The starting design is a 72-residue minibinder with three helices, set against the β-strands of a bacterial propionyl-CoA carboxylase sequence.

Target: MTYEVTIDGKLHRVELTRGRDGLAVTIDGKPVAVDAVLAERDVLSLLVDGRSYDIKREQTASDDAHMHIIVRGISFTAEVRDPRSYRSRQAATGGAASGPKKLVSPMPGKVVRILAPAGTHVEAGQGVVVVEAMKMQNEIKSPKAGVVQRIAVAEGAAVESGAILAIVE

Starting binder: GPPPPSPEDIVLAYAAFPAMPALAEGYSPEEEIEYIIRALERHVRRVRRERGKRRLLRMLRRRLRELERARQ

Modelled complex:
């Protein structure tokens, strides 16, 4: 999973993957030895080189791209971009570096076909599930290349708007 | 006290806040609670004054037991 963090006009790429017992992190392609956990929704416990920091995120009402954090009473601000959110992709960088993606139904309907069952490799834009709504068939496509981890619905099932249909890794 | 966090620590923290919930999406509630418990146990061993983390550990262990019992 990749995030872009901009601090003082300087861009950093952070890659994070998680196993059962730990977190693997690179910053600008360099591995970083760290142990991190969200202790609460807005509190990150960070253990680096035997040092522990409690990092608090402040709620901001006005700007989804900017984040304020507090470490030991000192406030920091950065822009953080989530490549999984819908955004302008003027220069699509990084191929299938995104983490798991949920494919959701855009409207209530019925699952009429599963095009790519669990375990199938799919390309970005490849159809995974077909949902029929109002006599229209809507092909729900993978946003990235990856493997279909799970199909969460059966053919013939009724689904509501926002229902999870599949997960692609 | 301990030294201030490095610039890399700050960059990491900014990415971790959105990444950790997103990375949890492939895990059950029980698996996520177990992951957090194990991580907090490692963190509490490294720091002498972690009363808040110890209280949180007690709460999370209780919640895990409740979820496991509800599954039976």
């Amino acid at each position: 999973m990749t995030y872009e963090v901009t601090i003082d006009g300087k861009l950093h790429r952070v890659e994070l993957t998680r196993g059962r017992d730990g977190l693997a992190v690179t910053i600008d392609g360099k591995p970083v030895a760290v142990d991190a956990v969200l202790a609460e929704r807005d509190v990150l416990s960070l253990l680096v080189d035997g040092r522990s920091y409690d990092i608090k995120r402040e709620q901001t009402a006005s700007d989804d791209a900017h984040m304020h954090i507090i470490v030991r009473g000192i406030s920091f601000t950065a822009e953080v971009r989530d490549p999984r959110s819908y955004r302008s992709r003027q220069a699509a960088t990084g191929g299938a570096a995104s983490g798991p993606k949920k494919l959701v139904s855009p409207m209530p309907g019925k699952v009429v076909r599963i095009l790519a069952p669990a375990g199938t490799h799919v390309e970005a834009g490849q159809g995974v599930v077909v949902v029929e709504a109002m006599k229209m068939q809507n092909e729900i496509k993978s946003p990235k290349a990856g493997v279909v981890q799970r199909i969460a619905v059966a053919e013939g099932a009724a689904v509501e708007s926002g229902a999870i249909l599949a997960i692609v890794e | 006290g301990p030294p201030p966090p490095s610039p890399e620590d700050i960059v990491l923290a900014y990415a971790a806040f959105p990444a950790m919930p997103a990375l949890a999406e492939g895990y059950s509630p029980e698996e996520e609670i177990e992951y957090i418990i194990r991580a907090l146990e490692r963190h509490v061993r490294r720091v002498r004054r972690e009363r808040g983390k110890r209280r949180l550990l007690r709460m999370l262990r209780r919640r895990l037991r409740e979820l496991e019992r509800a599954r039976q």

Helix 1 of the binder lays Y14 and F17 into a broad, largely hydrophobic surface. Helix 2 adds salt bridges to target R18, R20, D21 and D35, while helix 3 makes little contact. Every structure and outcome here comes from computational prediction rather than measurement. Mutations always refer to the binder, and each candidate is built on and compared with the current lead, initially the starting design.

## Candidate 1: E32L/R38Q

In helix 2, E32 forms a salt bridge with target R18, while R38 pairs with target D21 and hydrogen-bonds to the R20 backbone. Does E32L/R38Q reduce the binder's affinity?

Result: Yes, predicted affinity falls. Neither new residue keeps a steady contact, and binder L23 and Y27 also lose interactions with target R18. Removing both charges probably loosens this edge of the interface.

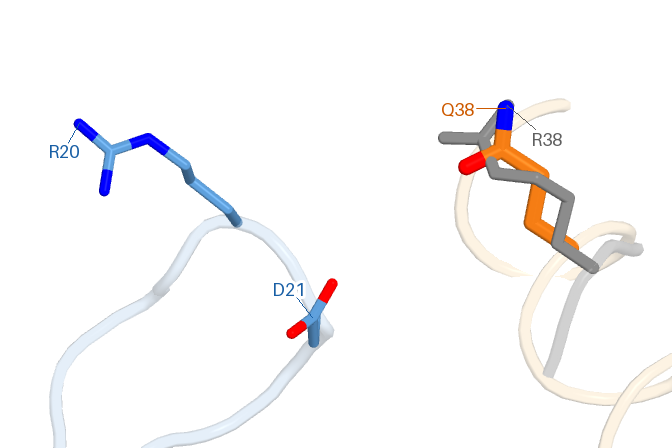
R38Q beside target R20 and D21, with the old side chain gray, the new one orange and target residues blue. Each close-up shows one of several predicted models, with close polar atoms joined by dashes; a bond that most other predictions lack is treated as absent in the text.

## Candidate 2: E25F/L40I

E25 in helix 1 has no lasting target partner, and L40 in helix 2 rests on target V37. Does E25F/L40I weaken or strengthen binding?

Result: It weakens modelled binding. F25 finds no partner either, and I40 still meets target V37. An unburied ring or a β-branched residue within a helix could be costly, but the contacts do not settle the cause.

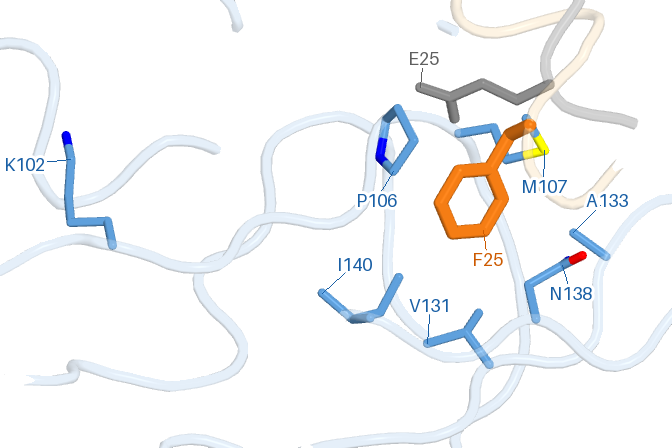
E25F, with target residues including P106, M107 and I140.

## Candidate 3: A13L/Y14R

In helix 1, A13 touches target I55. Y14 nestles among target V5, I7, M67, I69 and V80 and hydrogen-bonds to the backbone of F76, T77 and A78. Is A13L/Y14R a good or bad idea for binding?

Result: A bad idea, as predicted binding drops sharply. The binder can no longer be placed reliably on the target. Putting a charge in the tyrosine's hydrophobic pocket is a plausible cause, though the leucine may contribute.

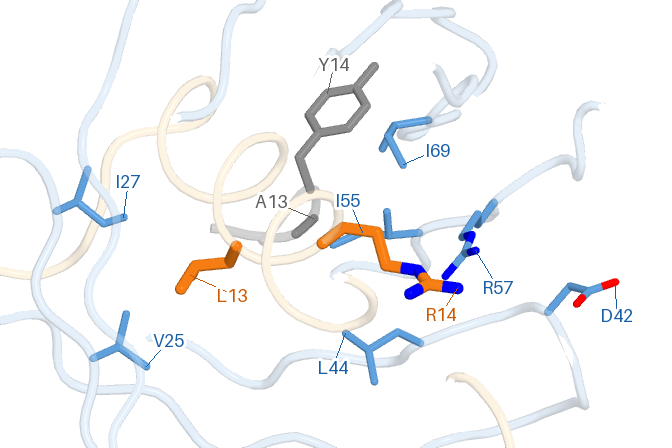
Y14R and A13L, with target residues including L44, I55 and I69.

## Candidate 4: I10L/R63A

I10 in helix 1 lies against target I69 and F76, while R63 in helix 3 has no steady contact. What happens to binding with I10L/R63A?

Result: Computed binding increases greatly, and this becomes the current lead. L10 keeps only target F76, and A63 stays out of the interface. Binder D9 trades its salt bridge with target R51 for contact with L46, and binder R46 gains a bridge to target D35. Leucine and alanine both suit helices and may help the binder settle, but neither can be credited alone.

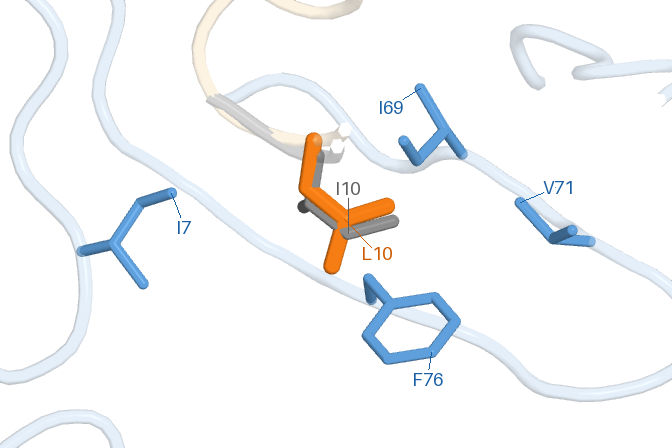
I10L beside target I7, I69, V71 and F76.

## Candidate 5: D9I/E68K

D9 in helix 1 now sits against target L46, and E68 in helix 3 has no regular partner. True or false: D9I/E68K would outperform the current lead.

Result: True, it is predicted to bind better and becomes the current lead, with I10L/R63A carried along. I9 meets target V48 and Y53, binder L12 gains target I27 and V32, and K68 makes no steady contact. Isoleucine probably suits this nonpolar patch better than a carboxylate, although the charge reversal at 68 may also matter.

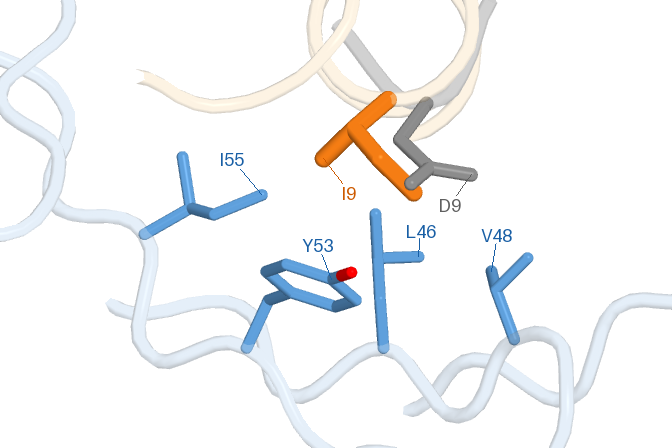
D9I beside target L46, V48, Y53 and I55.

## Candidate 6: L12Y/P18L

In helix 1, L12 touches target I27, V32 and V34. P18 contacts target Y3 and M67, with a backbone hydrogen bond to Y3. Does the L12Y/P18L variant hold the target more tightly?

Result: Seemingly not; its modelled grip loosens. Y12 exchanges target V34 for V48, and L18 reaches target V80 but loses the hydrogen bond. Binder Y14 loses packing against target F76, T77 and V80, suggesting that the added bulk disturbs its seating.

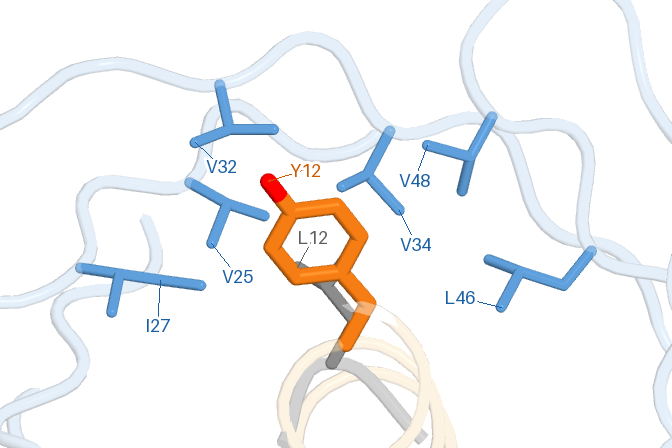
L12Y, with target residues including I27, V32, V34 and V48.

## Candidate 7: A13Y/R46T

The small A13 touches only target I55, and R46 in helix 2 leans on target L47. Does A13Y/R46T reduce affinity?

Result: Yes, expected affinity is lower. Y13 adds target L44 and I69, plus hydrogen bonds to the backbone of I55 and K56, while T46 keeps target L47. However, binder F17 loses target I55 and I69. The tyrosine may be competing with its neighbor for the same surface.

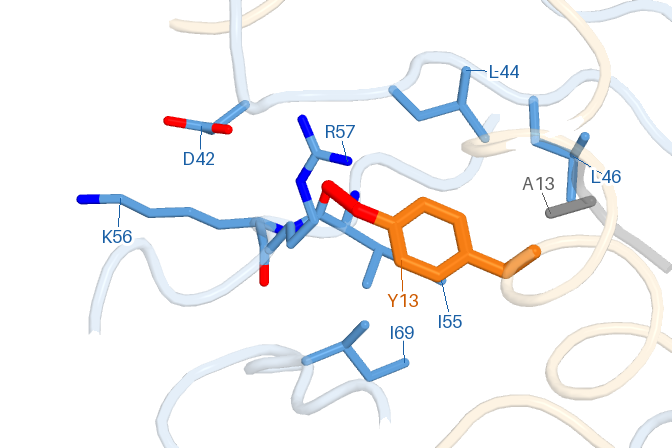
A13Y, with target residues including L44, I55, K56 and I69.

## Candidate 8: L12F/E32M

L12 covers target I27, V32 and V34, and E32 pairs with target R18. Does L12F/E32M weaken or strengthen binding?

Result: It greatly weakens predicted binding. F12 leaves target I27 and V32 for a patch including L16, L23 and V25, and M32 has no stable partner. Both the relocated side chain and the missing salt bridge could contribute.

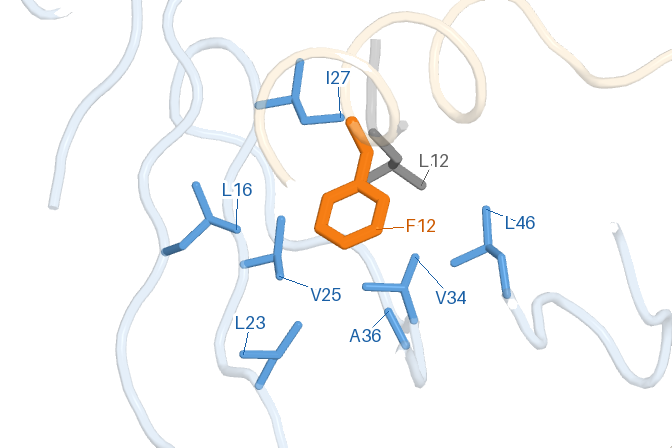
L12F, with target residues including L16, L23, V25 and V34.

## Candidate 9: I9Y/K53S

I9 rests on target V48 and Y53. Binder K53, in the loop before helix 3, hydrogen-bonds to target S52. What happens to binding with I9Y/K53S?

Result: Computed binding decreases. Y9 leaves target Y53, reaches V32 and V34, and hydrogen-bonds to D49, while S53 only grazes target D54. Binder V11 and L12 both lose target I27. The new hydrogen bond apparently does not repay these losses.

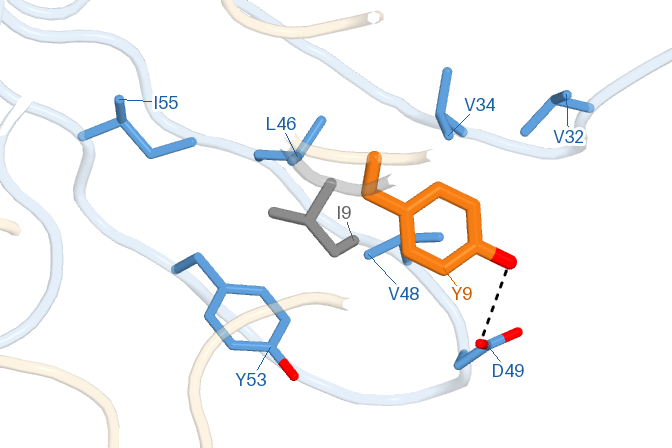
I9Y, with target residues including V32, V48, D49 and Y53.

## Candidate 10: L10K/L23F

Toward opposite ends of helix 1, L10 touches target F76 and L23 touches target R18. True or false: L10K/L23F would outperform the current lead.

Result: False, it is predicted to underperform. Both contacts survive, K10 adds target I7, and F23 adds the target's M1 and L23. These gains do not explain the decline, though placing lysine's charge near hydrophobic residues may carry a cost.

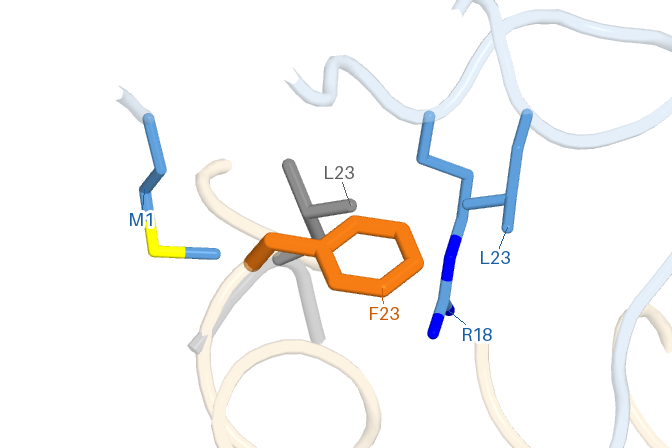
L23F beside target M1, R18 and L23, with the old binder laid onto the new pose.

## Candidate 11: P3D/A13M

P3, in the opening loop, makes a backbone hydrogen bond to target R72, and A13 meets target I55. Does the P3D/A13M variant hold on more tightly?

Result: Seemingly not; its modelled grip stays similar, and the current lead stands. D3 preserves the backbone bond. M13 spreads across target L46, Y53, I55, I69 and V71, but binder L12 loses target I27 and V32. Flexible methionine seems to fit, with gains and losses perhaps cancelling.

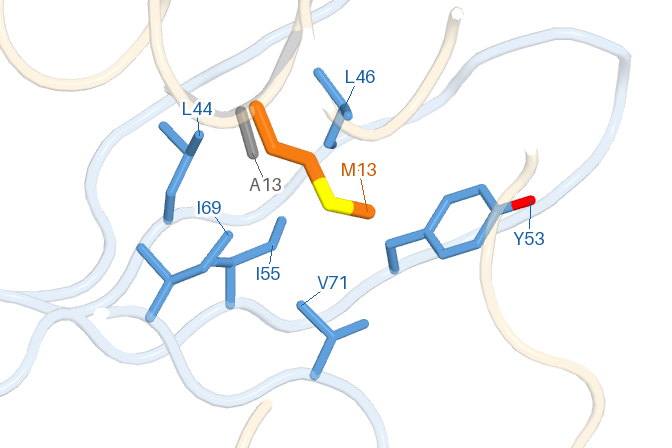
A13M, with target residues including L46, Y53, I55 and V71.

## Candidate 12: I9Y/F17M

I9 contacts target V48 and Y53. F17, midway along helix 1, fills a pocket that includes target L38, L44, I55, M67 and I69. Does I9Y/F17M reduce affinity?

Result: Yes, predicted affinity declines. Y9 lies against target I27, V32 and V48, while M17 retains only target L44. Methionine probably cannot fill the pocket as the ring does, although I9Y may share the blame.

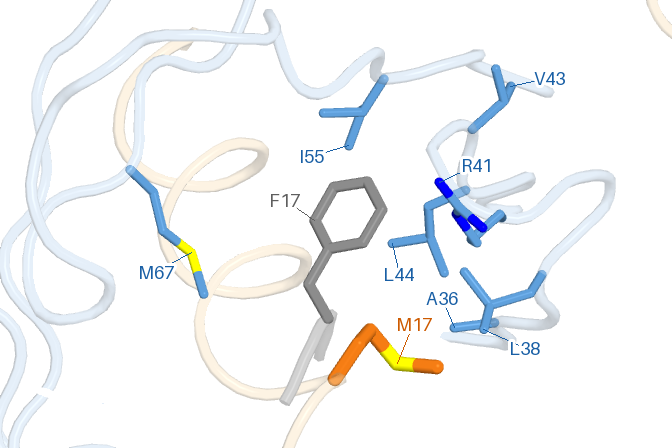
F17M, with target residues including L38, L44, I55 and M67.

## Candidate 13: L12Y/A22L

L12 sits on target I27, V32 and V34, and A22, late in helix 1, touches target M1. Does L12Y/A22L weaken or strengthen binding?

Result: It weakens computed binding by a wide margin. Y12 adds target V25, L46 and V48, and L22 keeps target M1. Elsewhere, binder M20 and Y35 lose target L23 and G22, respectively. Crowding is possible, but the contacts hardly account for so large a drop.

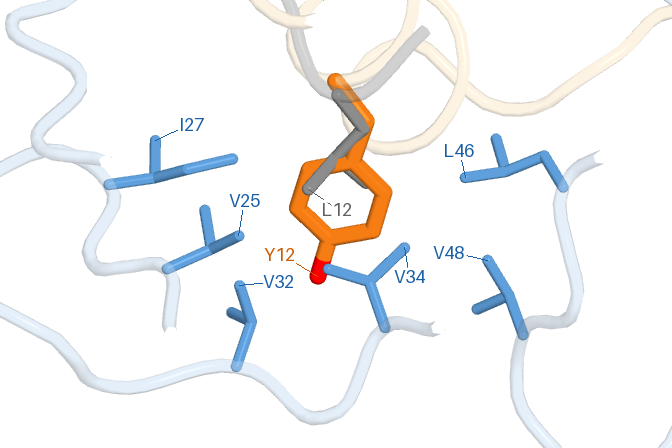
L12Y beside target V25, I27, V32, V34, L46 and V48.

## Candidate 14: A13L/M20V

A13 faces target I55, and M20, two turns along, lies against target L23, A36 and L38. Is A13L/M20V a good or bad idea for binding?

Result: A bad idea, as predicted binding drops. The binder shifts, with L13 now on target V25, I27, V34 and L46, and V20 keeping only target L23. Enlarging one side chain while shortening another may unseat the helix.

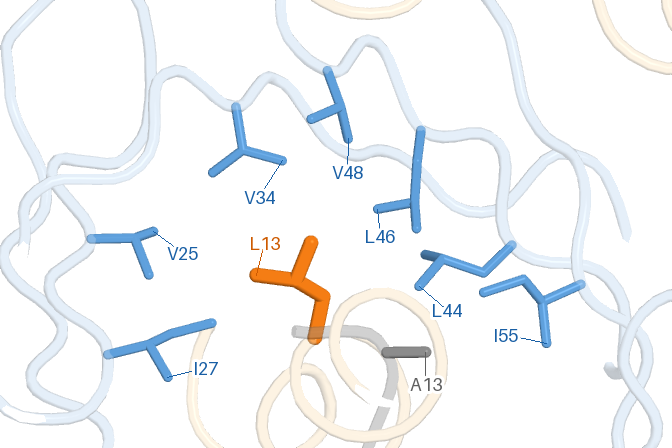
A13L, with target residues including V25, I27, V34 and L46.

## Candidate 15: R46I/M59L

R46 rests on target L47, and M59 in helix 3 touches target E40 and V43. What happens to binding with R46I/M59L?

Result: Modelled binding stays about level, so the current lead is kept. Both replacements retain the same partners, which suggests that these contacts depend on general packing more than on a particular side chain.

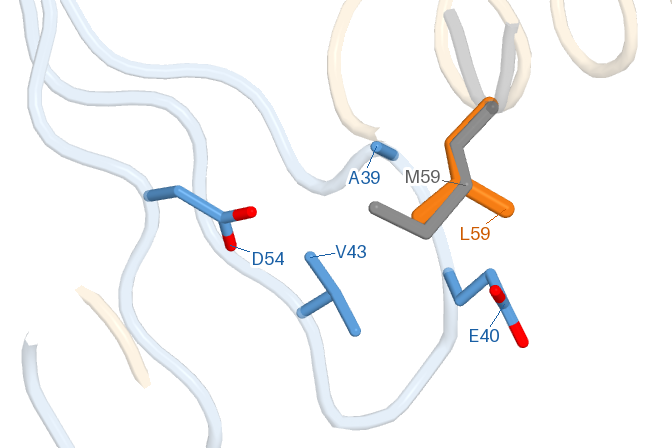
M59L beside target A39, E40, V43 and D54.

## Candidate 16: F17N/Y27T

F17 occupies the pocket around target L44, I55 and M67, while Y27, in the loop after helix 1, leans on target R18. True or false: F17N/Y27T would outperform the current lead.

Result: False, it is expected to bind far less well. N17 merely brushes target R57, and T27 has no lasting contact. Small, polar asparagine likely leaves the hydrophobic pocket unfilled, and losing the ring at 27 may add to the cost.

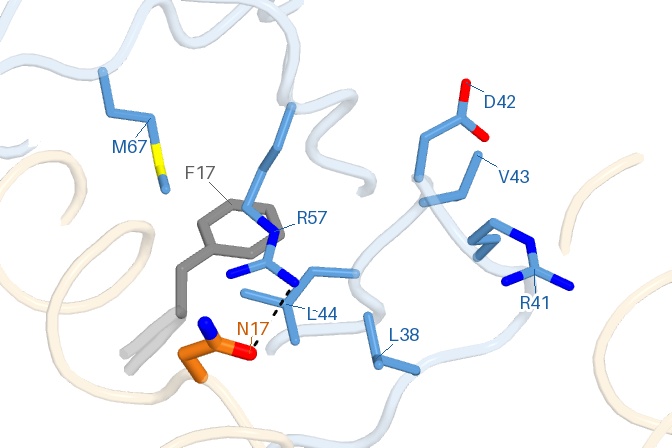
F17N, with target residues including L38, L44, R57 and M67.

## What this target favors

The best design overall is candidate 5, which carries D9I/I10L/R63A/E68K and is predicted to bind far better than the start, with a confidently modelled interface.

Final binder: GPPPPSPEILVLAYAAFPAMPALAEGYSPEEEIEYIIRALERHVRRVRRERGKRRLLRMLRRALRELKRARQ

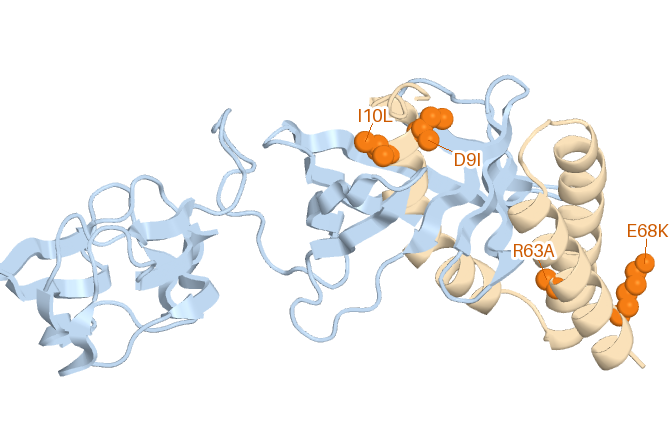
The final complex, with the target pale blue, the binder pale orange and side chains that differ from the start as orange spheres.

The predictions favor a hydrophobic first helix anchored by two aromatic residues: Y14, which both packs and hydrogen-bonds to the target backbone, and F17, which fills the neighboring pocket. Around them they favor aliphatic side chains, with isoleucine at binder position 9, leucine at 10 and 12, and methionine at 20. Alanine suffices at 13, where methionine is also tolerated.

On helix 2, they favor keeping E32 and R38 opposite target R18 and D21. Binder R42 and H43 also engage target D35, though neither is varied here. Binder positions 46 and 59 accept isoleucine and leucine with little predicted change.

Because the mutations come in pairs, each single-position preference is an inference. With that caution, the predictions argue against aromatic rings at binder positions 9 and 12, charges at 9, 10 and 14, smaller residues at 17, and loss of the helix 2 salt bridges. A larger side chain often touches more of the target while its neighbors lose contact, so the fit of the whole helix is the better guide.